# Mutating an antibody Fv against a Yangvirus tail assembly chaperone

The starting design is an antibody Fv whose heavy chain (HC) and light chain (LC) both sit against the tail assembly chaperone of an unclassified Yangvirus. Structures and outcomes alike are computed rather than measured, with each effect drawn from comparing predicted interfaces.

Target: MASERYHVLPEGFPITTGAKLLRITEGAVDATVVAAGTPTEMRRLAAKLNAAEESLEKVKALAPEEPST

Starting design: VH: QVQLVESGGGVVRPGRSLRLSCAASGFTISNYEFNWVRQAPGKGLEWVAYIDSSGNQKYYRDSVKGRFTISRDDSKNTLYLQMNSLRTEDTAVYYCARYIYVPIDPEYATPVMDVWGLGTTVTVSS VL: DIVMTQSPLSLSVTPGEPASISCRSSQSLVNSDGKTYLDWYLQKPGHSPQLLIYLASNRLSGVPDRFSGSGSGTEYTLKISRVEAEDVGVYYCMQSRHEPLTFGQGTKLEIK

Computed backbone of the complex, before any changes:
Amino acid sequence: MASERYHVLPEGFPITTGAKLLRITEGAVDATVVAAGTPTEMRRLAAKLNAAEESLEKVKALAPEEPST
Amino acid sequence: QVQLVESGGGVVRPGRSLRLSCAASGFTISNYEFNWVRQAPGKGLEWVAYIDSSGNQKYYRDSVKGRFTISRDDSKNTLYLQMNSLRTEDTAVYYCARYIYVPIDPEYATPVMDVWGLGTTVTVSS
Amino acid sequence: DIVMTQSPLSLSVTPGEPASISCRSSQSLVNSDGKTYLDWYLQKPGHSPQLLIYLASNRLSGVPDRFSGSGSGTEYTLKISRVEAEDVGVYYCMQSRHEPLTFGQGTKLEIK
């Protein structure tokens, strides 16, 4: 089951100012830009979103296995 | 499979214009960023232009500013480089290259140019 | 612009022997994330460039482990532990820390 992870793209070329927050599906090579701001703001947002993803993963791992159709 | 194919190159005299196309297949360009990179005959690589996924951020090397325009049409899955007021020093093979984002640790990612097109040749001569 | 200077410009290597290519930048390539924004490309004869190494030392998936990159600050090295026939071509370093992107002048690798 693929999971989402949130990574910061810091300033530098091609980004000249600020930072972006990327959502990346595990195993994918593309990303979605979901926010922009300062590096500090993006790191804080990434930490919150990744923590939420980890909590969701834990809840799914405790549930009974769903039957396939 | 993922592929980029450039077209629109040719032989032109100085002062004329050409429009290069970079057609993508095997993926949709909507969330990707791109560069144009050129290579003069027998010479090394030279970055030309950049466009972000929105099309709102564009950067150019100084020697082409005001003459070249990078653009994208996501509905046609194609990138463009409009080249005006061409000079002999613009003679090169022109590549388009896709950026992807690679996670480098739990916190950060970085863009890299993973797929390059086949190249299209532009010759500007008197 | 950041000047990238490669050495040697040409290298002739016996198959199975190591090769080493140096790259020097006119400014530091270290970014605020602590990473070194230097990439290595190979352009095989008649082909477009292909990425080998990103952020100085990370191999792109599918690149053989005989390729390794190192360095920080302003000095960088690409090493090939055992050169094979398919390694021939021109190697470029590229910096992405500062606008504009700039490449080294290239190092041509040949087999003796």

Numbering is sequential along each chain, and residues without an HC or LC label belong to the target. CDR-H3 lies along a target strand, where HC Glu107 and HC Ala109 form backbone hydrogen bonds with Val8. Both chains gather around Phe13 in the following target loop, while CDR-L1 meets Pro10 and Glu11. Each round mutates the best design so far, called the incumbent.

## Round 1: HC p.Tyr59Arg

With HC p.Tyr59Arg, the predicted strength of the interaction is essentially undisturbed. The CDR-H2 tyrosine rests on target Phe13, Pro14 and Thr16, whereas arginine meets Thr17 in a shifted pose. Other packing on Phe13 is lost, perhaps offset by new hydrogen bonds to Lys20 and Ala31. The incumbent stays.

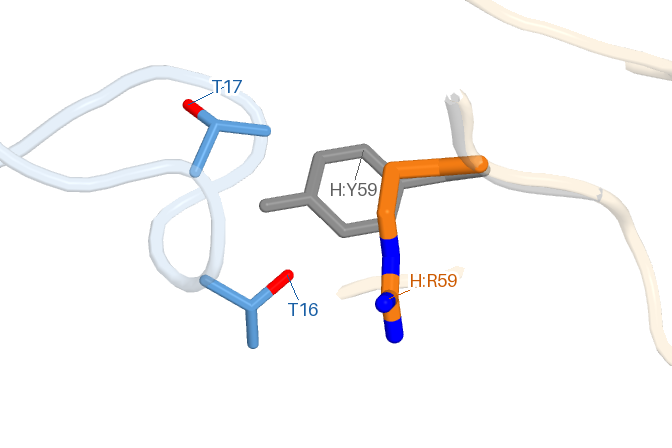
HC p.Tyr59Arg near target Thr16 and Thr17, with the old binder laid onto the new pose, the old side chain gray, the new one orange and target residues blue. The close-ups each come from a single predicted structure, whose polar contacts are dashed; some don't hold up in repeat predictions, and the text doesn't count them.

## Round 2: LC p.Ser32Ile/p.Leu101Val

Looking at LC p.Ser32Ile/p.Leu101Val, the predicted binding verdict is neutral. LC Ser32 only grazes target Pro10 and Glu11, and isoleucine finds no lasting partner. The pose shifts, so that the shorter LC Val101 and HC Trp47 meet Ile15 instead of Phe13, apparently an even hydrophobic trade. Neither mutation is kept.

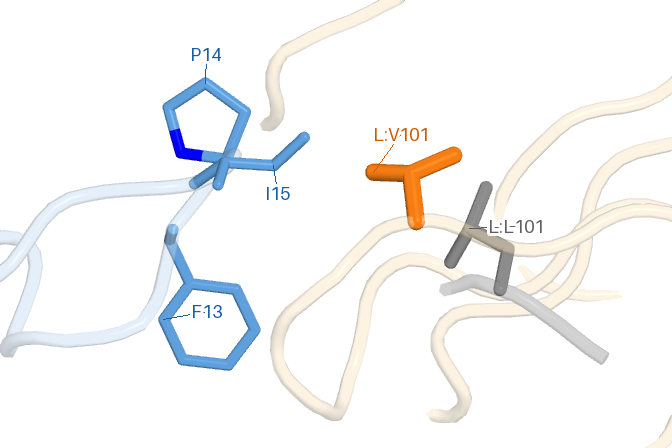
LC p.Leu101Val with target Phe13, Pro14 and Ile15.

## Round 3: HC p.Tyr101Leu / LC p.Leu101Pro

Under HC p.Tyr101Leu / LC p.Leu101Pro, predicted affinity moves sharply downward. In the incumbent, HC Tyr101 covers target Leu9, Leu22 and Ala31, and LC Leu101 touches Phe13. The variant cannot be placed reliably and is dropped. Losing a broad ring from a hydrophobic patch is a plausible cause, but this round cannot separate the mutations.

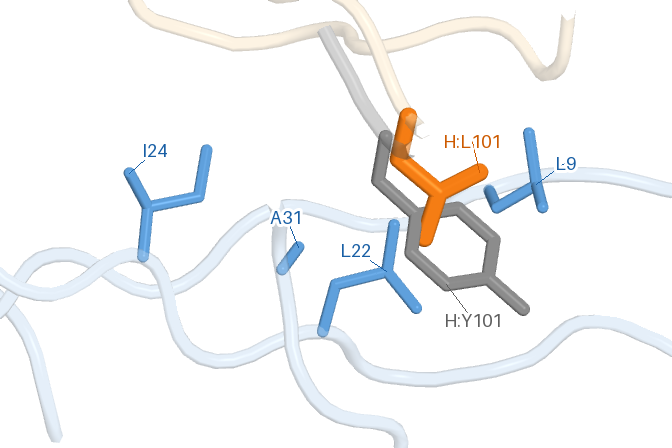
HC p.Tyr101Leu with target Leu9, Leu22, Ile24 and Ala31.

## Round 4: HC p.Ile100Asn

Think of HC p.Ile100Asn as a predicted downgrade to binding. The isoleucine lies against target Val29, a nonpolar partner that probably suits an amide less well. The variant's pose is too uncertain to confirm this, and isoleucine stays.

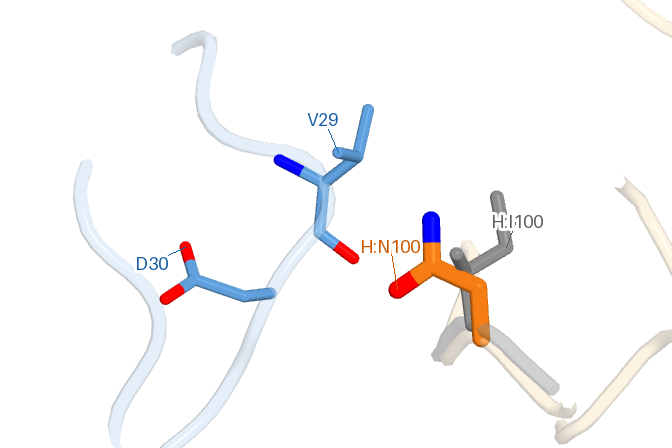
HC p.Ile100Asn laid onto the earlier design's pose, near target Val29 and Asp30.

## Round 5: HC p.Pro106Gly

In our computational screen, HC p.Pro106Gly is predicted to leave binding about the same. The proline backbone hydrogen-bonds to target Arg5, while glycine merely brushes His7. HC Asp105 also loses its backbone bond to His7, and HC Pro111 leaves Leu9, suggesting that these contacts are dispensable here. The incumbent stands.

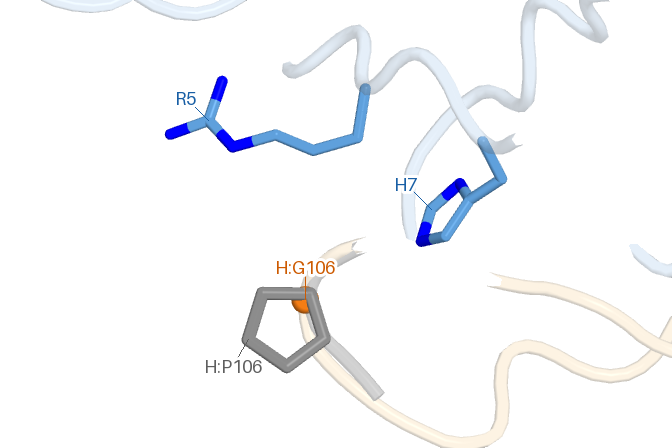
HC p.Pro106Gly with target Arg5 and His7.

## Round 6: HC p.Ala109Gly

Due to HC p.Ala109Gly, the modelled interaction is undermined. Alanine sits against target His7 and pairs its backbone with Val8, but the glycine variant has no dependable pose. Removing the methyl group may both cost packing and loosen the backbone where it must align with the strand. Alanine is retained.

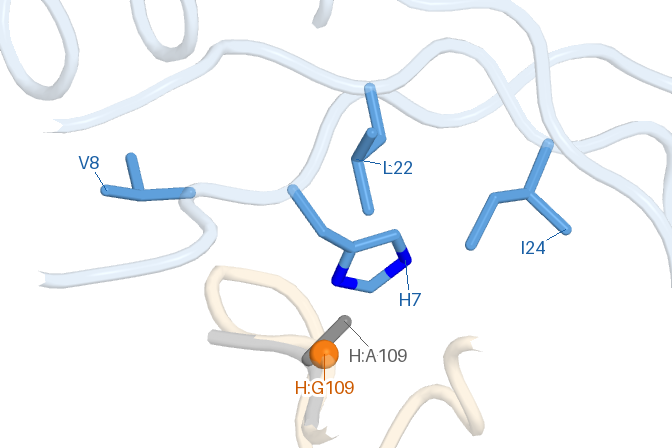
HC p.Ala109Gly laid onto the earlier design's pose, with target His7, Val8, Leu22 and Ile24.

## Round 7: LC p.Tyr37Phe

Looking at LC p.Tyr37Phe, the computed binding verdict is favorable. The CDR-L1 tyrosine hardly reaches target Pro10, whereas phenylalanine settles against Gly12. Nearby, LC Asp33 trades its Pro10 contact for a salt bridge with Arg43 on the target helix. Without the hydroxyl, the ring may fit closer to the backbone that glycine leaves exposed. This variant becomes the incumbent.

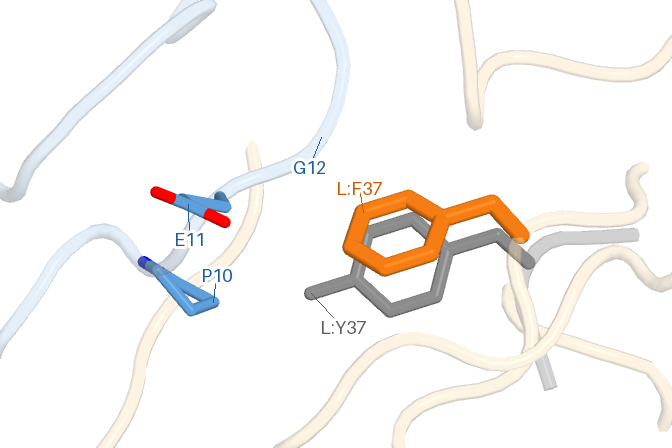
LC p.Tyr37Phe with target Pro10, Glu11 and Gly12.

## Round 8: LC p.Lys35Leu

Under LC p.Lys35Leu, the expected affinity moves upward. Lysine makes only glancing contact with target Pro10, while leucine packs against it. A branched hydrocarbon probably complements the nonpolar proline ring better than a flexible, charged chain does. The mutation joins LC p.Tyr37Phe in the incumbent.

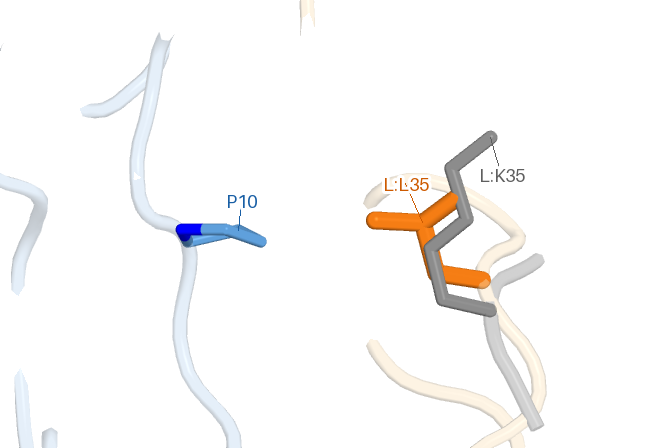
LC p.Lys35Leu with target Pro10.

## Round 9: HC p.Pro111Tyr / LC p.Leu101Pro

Think of HC p.Pro111Tyr / LC p.Leu101Pro as an upgrade to predicted binding. HC Tyr111 keeps the contact with target Leu9 and extends to Pro14 and Ile15, while LC Pro101 stays on Phe13. HC Tyr59 moves from Pro14 to hydrogen-bond with Thr16, and HC Tyr99 takes up Pro14.

Fuller coverage of this loop may explain the gain, though neither mutation can be credited alone. Both are carried forward. Since LC Pro101 is tolerated here, HC p.Tyr101Leu becomes the likelier cause of the loss in round 3.

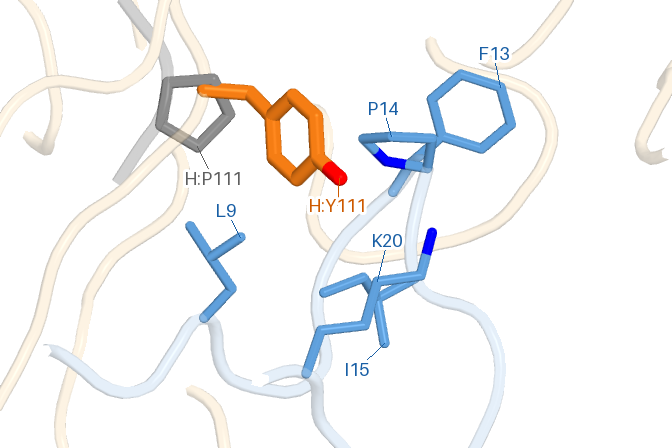
HC p.Pro111Tyr with target Leu9, Phe13, Pro14, Ile15 and Lys20.

## Round 10: HC p.Tyr50Phe

In our computational screen, HC p.Tyr50Phe is predicted to weaken binding. Either ring lies against target Phe13 and Pro14, so the contacts do not explain the loss. The hydroxyl may have a polar role, as HC Tyr50 hydrogen-bonds to Lys20 in the shifted poses of rounds 1 and 2, but that bond is not established in the incumbent. Tyrosine stays.

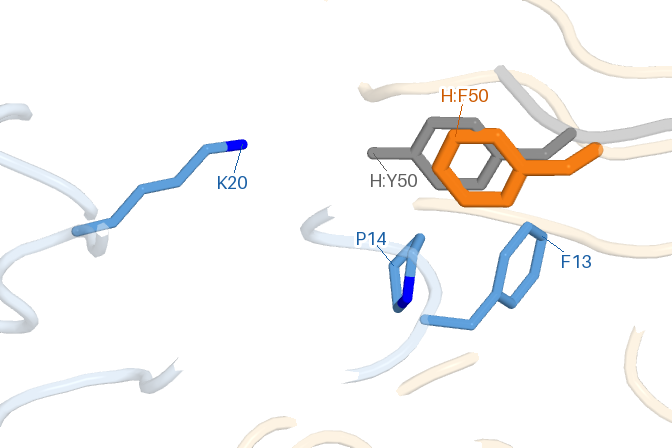
HC p.Tyr50Phe with target Phe13, Pro14 and Lys20.

## Round 11: HC p.Asp105Ile

Due to HC p.Asp105Ile, the predicted interaction is severely undermined. The aspartate's backbone bond to target His7 disappears, and isoleucine makes no stable contact. HC Tyr108 also loses its bond to His7, HC Pro103 leaves Ile24, and HC Tyr101 slides from Val33 to Ala31. The first of these bonds is lost harmlessly in round 5, so the likelier problem is that a hydrophobic, beta-branched residue reshapes CDR-H3. The mutation is discarded.

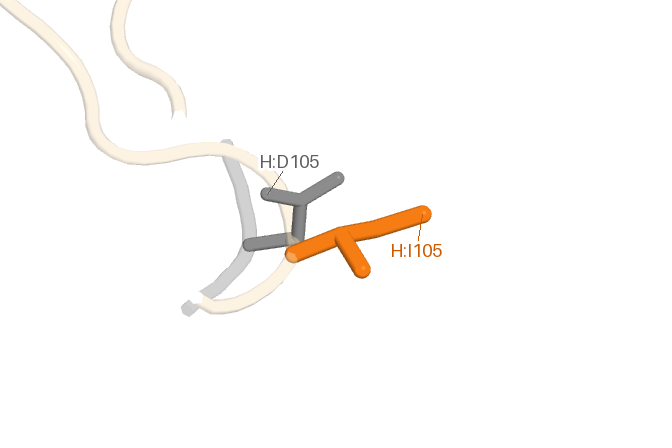
HC p.Asp105Ile, with no target residue close enough to be drawn.

## Round 12: LC p.Arg97Tyr

Looking at LC p.Arg97Tyr, the modelled binding verdict is strongly unfavorable. Arginine only skims target Glu11, Gly12 and Phe13. Tyrosine lies against Glu11 and Gly12, hydrogen-bonds to Glu11 and pairs its backbone with Phe13, although LC Phe37 loses Glu11. These richer contacts do not account for the result. Arginine, which is kept, may offer longer-range attraction to the acidic Glu11.

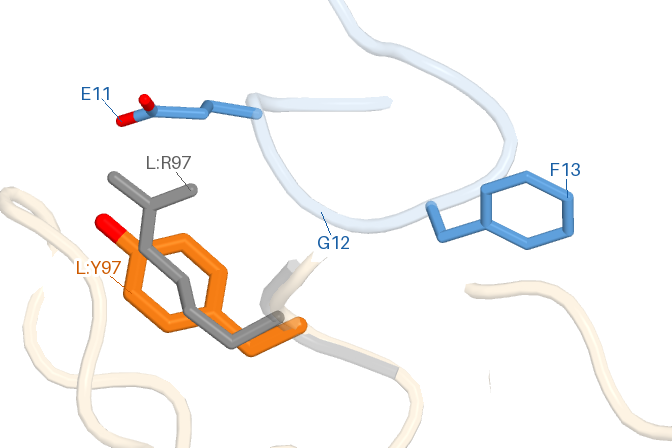
LC p.Arg97Tyr with target Glu11, Gly12 and Phe13.

## Round 13: HC p.Tyr108Gln

Under HC p.Tyr108Gln, computed affinity moves downward. Tyrosine covers target Val8 and Pro10 and makes a backbone bond to His7, whereas glutamine scarcely engages any of them. A new salt bridge between HC Glu33 and target Lys20 apparently cannot make up for the missing ring. The incumbent is unchanged.

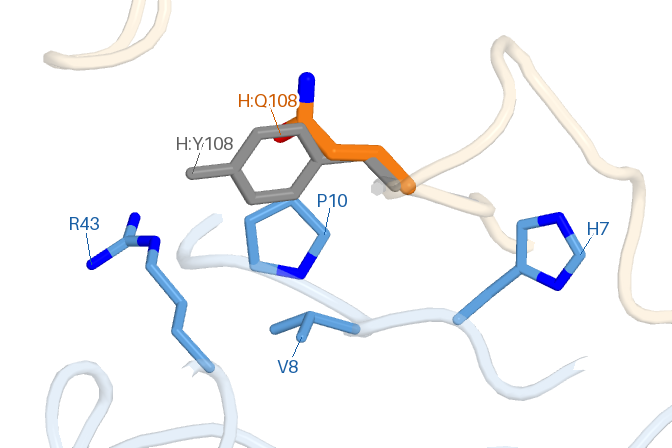
HC p.Tyr108Gln with target His7, Val8, Pro10 and Arg43.

## Round 14: HC p.Tyr111Met

Think of HC p.Tyr111Met as a neutral mutation for predicted binding. Methionine keeps target Pro14 but gives up Leu9 and Ile15. Elsewhere, HC Tyr101 gains Ala31 and LC Phe37 loses Glu11. Reaching Pro14 may therefore matter more than having an aromatic ring. The incumbent keeps its tyrosine.

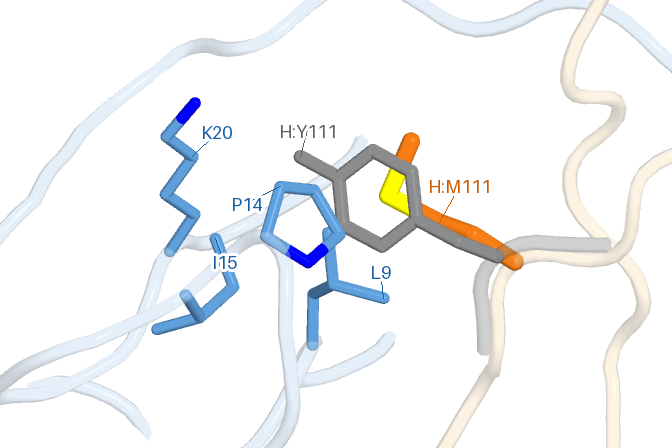
HC p.Tyr111Met with target Leu9, Pro14, Ile15 and Lys20.

## Round 15: HC p.Ala109Gly / LC p.Asp33Tyr

In our computational screen, HC p.Ala109Gly / LC p.Asp33Tyr is predicted to weaken binding greatly. Target Val8 loses its backbone bonds to HC positions 107 and 109 and its packing with HC Tyr108. LC Tyr33 touches Pro10 and Arg43 but replaces the salt bridge with a hydrogen bond. Glycine alone is harmful in round 6, which fits the loss of strand pairing here, while the tyrosine's share is unknown. Both are dropped.

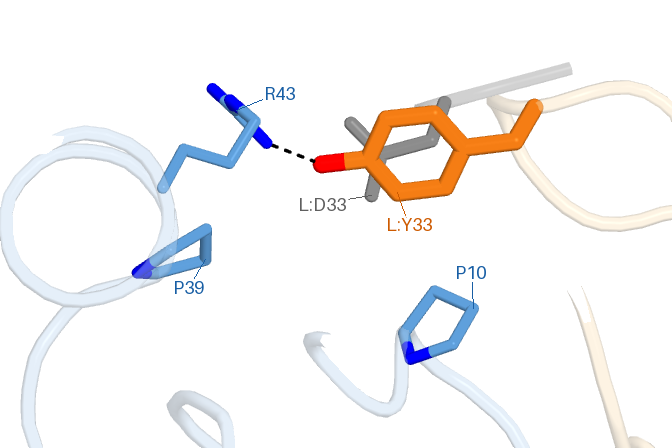
LC p.Asp33Tyr with target Pro10, Pro39 and Arg43.

## Round 16: HC p.Tyr50Phe/p.Pro103Gly

Due to HC p.Tyr50Phe/p.Pro103Gly, the computed interaction is heavily undermined. HC Phe50 keeps target Phe13 and Pro14. HC Pro103 rests on His7 and Ile24, but glycine only grazes His7, and HC Asp105 loses its bond there. The drop exceeds that of HC p.Tyr50Phe alone, suggesting that the proline's packing or rigidity matters. Neither mutation is adopted.

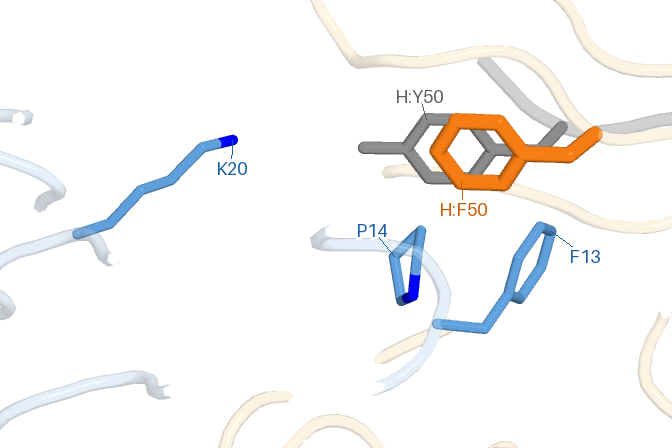
HC p.Tyr50Phe beside target Phe13, Pro14 and Lys20.

## Final design: HC p.Pro111Tyr / LC p.Lys35Leu/p.Tyr37Phe/p.Leu101Pro

The best design overall combines the mutations of rounds 7, 8 and 9. It is predicted to bind far better than the start, and its interface is modelled with confidence.

Final design: VH: QVQLVESGGGVVRPGRSLRLSCAASGFTISNYEFNWVRQAPGKGLEWVAYIDSSGNQKYYRDSVKGRFTISRDDSKNTLYLQMNSLRTEDTAVYYCARYIYVPIDPEYATYVMDVWGLGTTVTVSS VL: DIVMTQSPLSLSVTPGEPASISCRSSQSLVNSDGLTFLDWYLQKPGHSPQLLIYLASNRLSGVPDRFSGSGSGTEYTLKISRVEAEDVGVYYCMQSRHEPPTFGQGTKLEIK

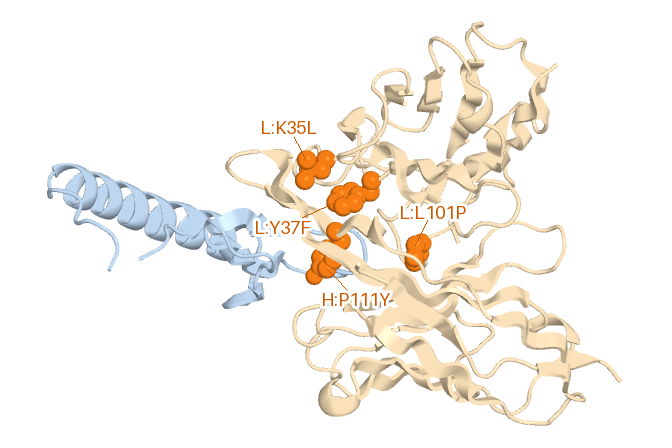
The final complex, with the target pale blue, the binder pale orange and the side chains that differ from the start as orange spheres.

## What this target wants from a binder

Along the target strand from His7 to Leu9, the predictions favor a CDR-H3 that holds its shape and pairs its backbone with Val8. That means keeping the ring of HC Pro103, the polar HC Asp105, the aromatic HC Tyr108 and the methyl group of HC Ala109. Neighboring hydrophobic surfaces suit HC Ile100 and probably HC Tyr101.

On the loop from Pro10 to Thr16, they favor nonpolar packing, with LC Leu35 on Pro10, LC Phe37 on Gly12, and tyrosine or methionine at HC position 111 reaching Pro14. Phe13 is surrounded by HC Trp47, HC Tyr50, HC Tyr59 and LC Pro101. Some polar groups are also worth keeping: the HC Tyr50 hydroxyl, LC Arg97 and possibly LC Asp33 opposite Arg43.

The predictions argue against glycine at HC position 109 and probably 103, although HC position 106 tolerates it. They also disfavor amides in place of the packing side chains at HC positions 100 and 108, isoleucine at HC position 105, and tyrosine at LC position 97, despite the contacts it adds.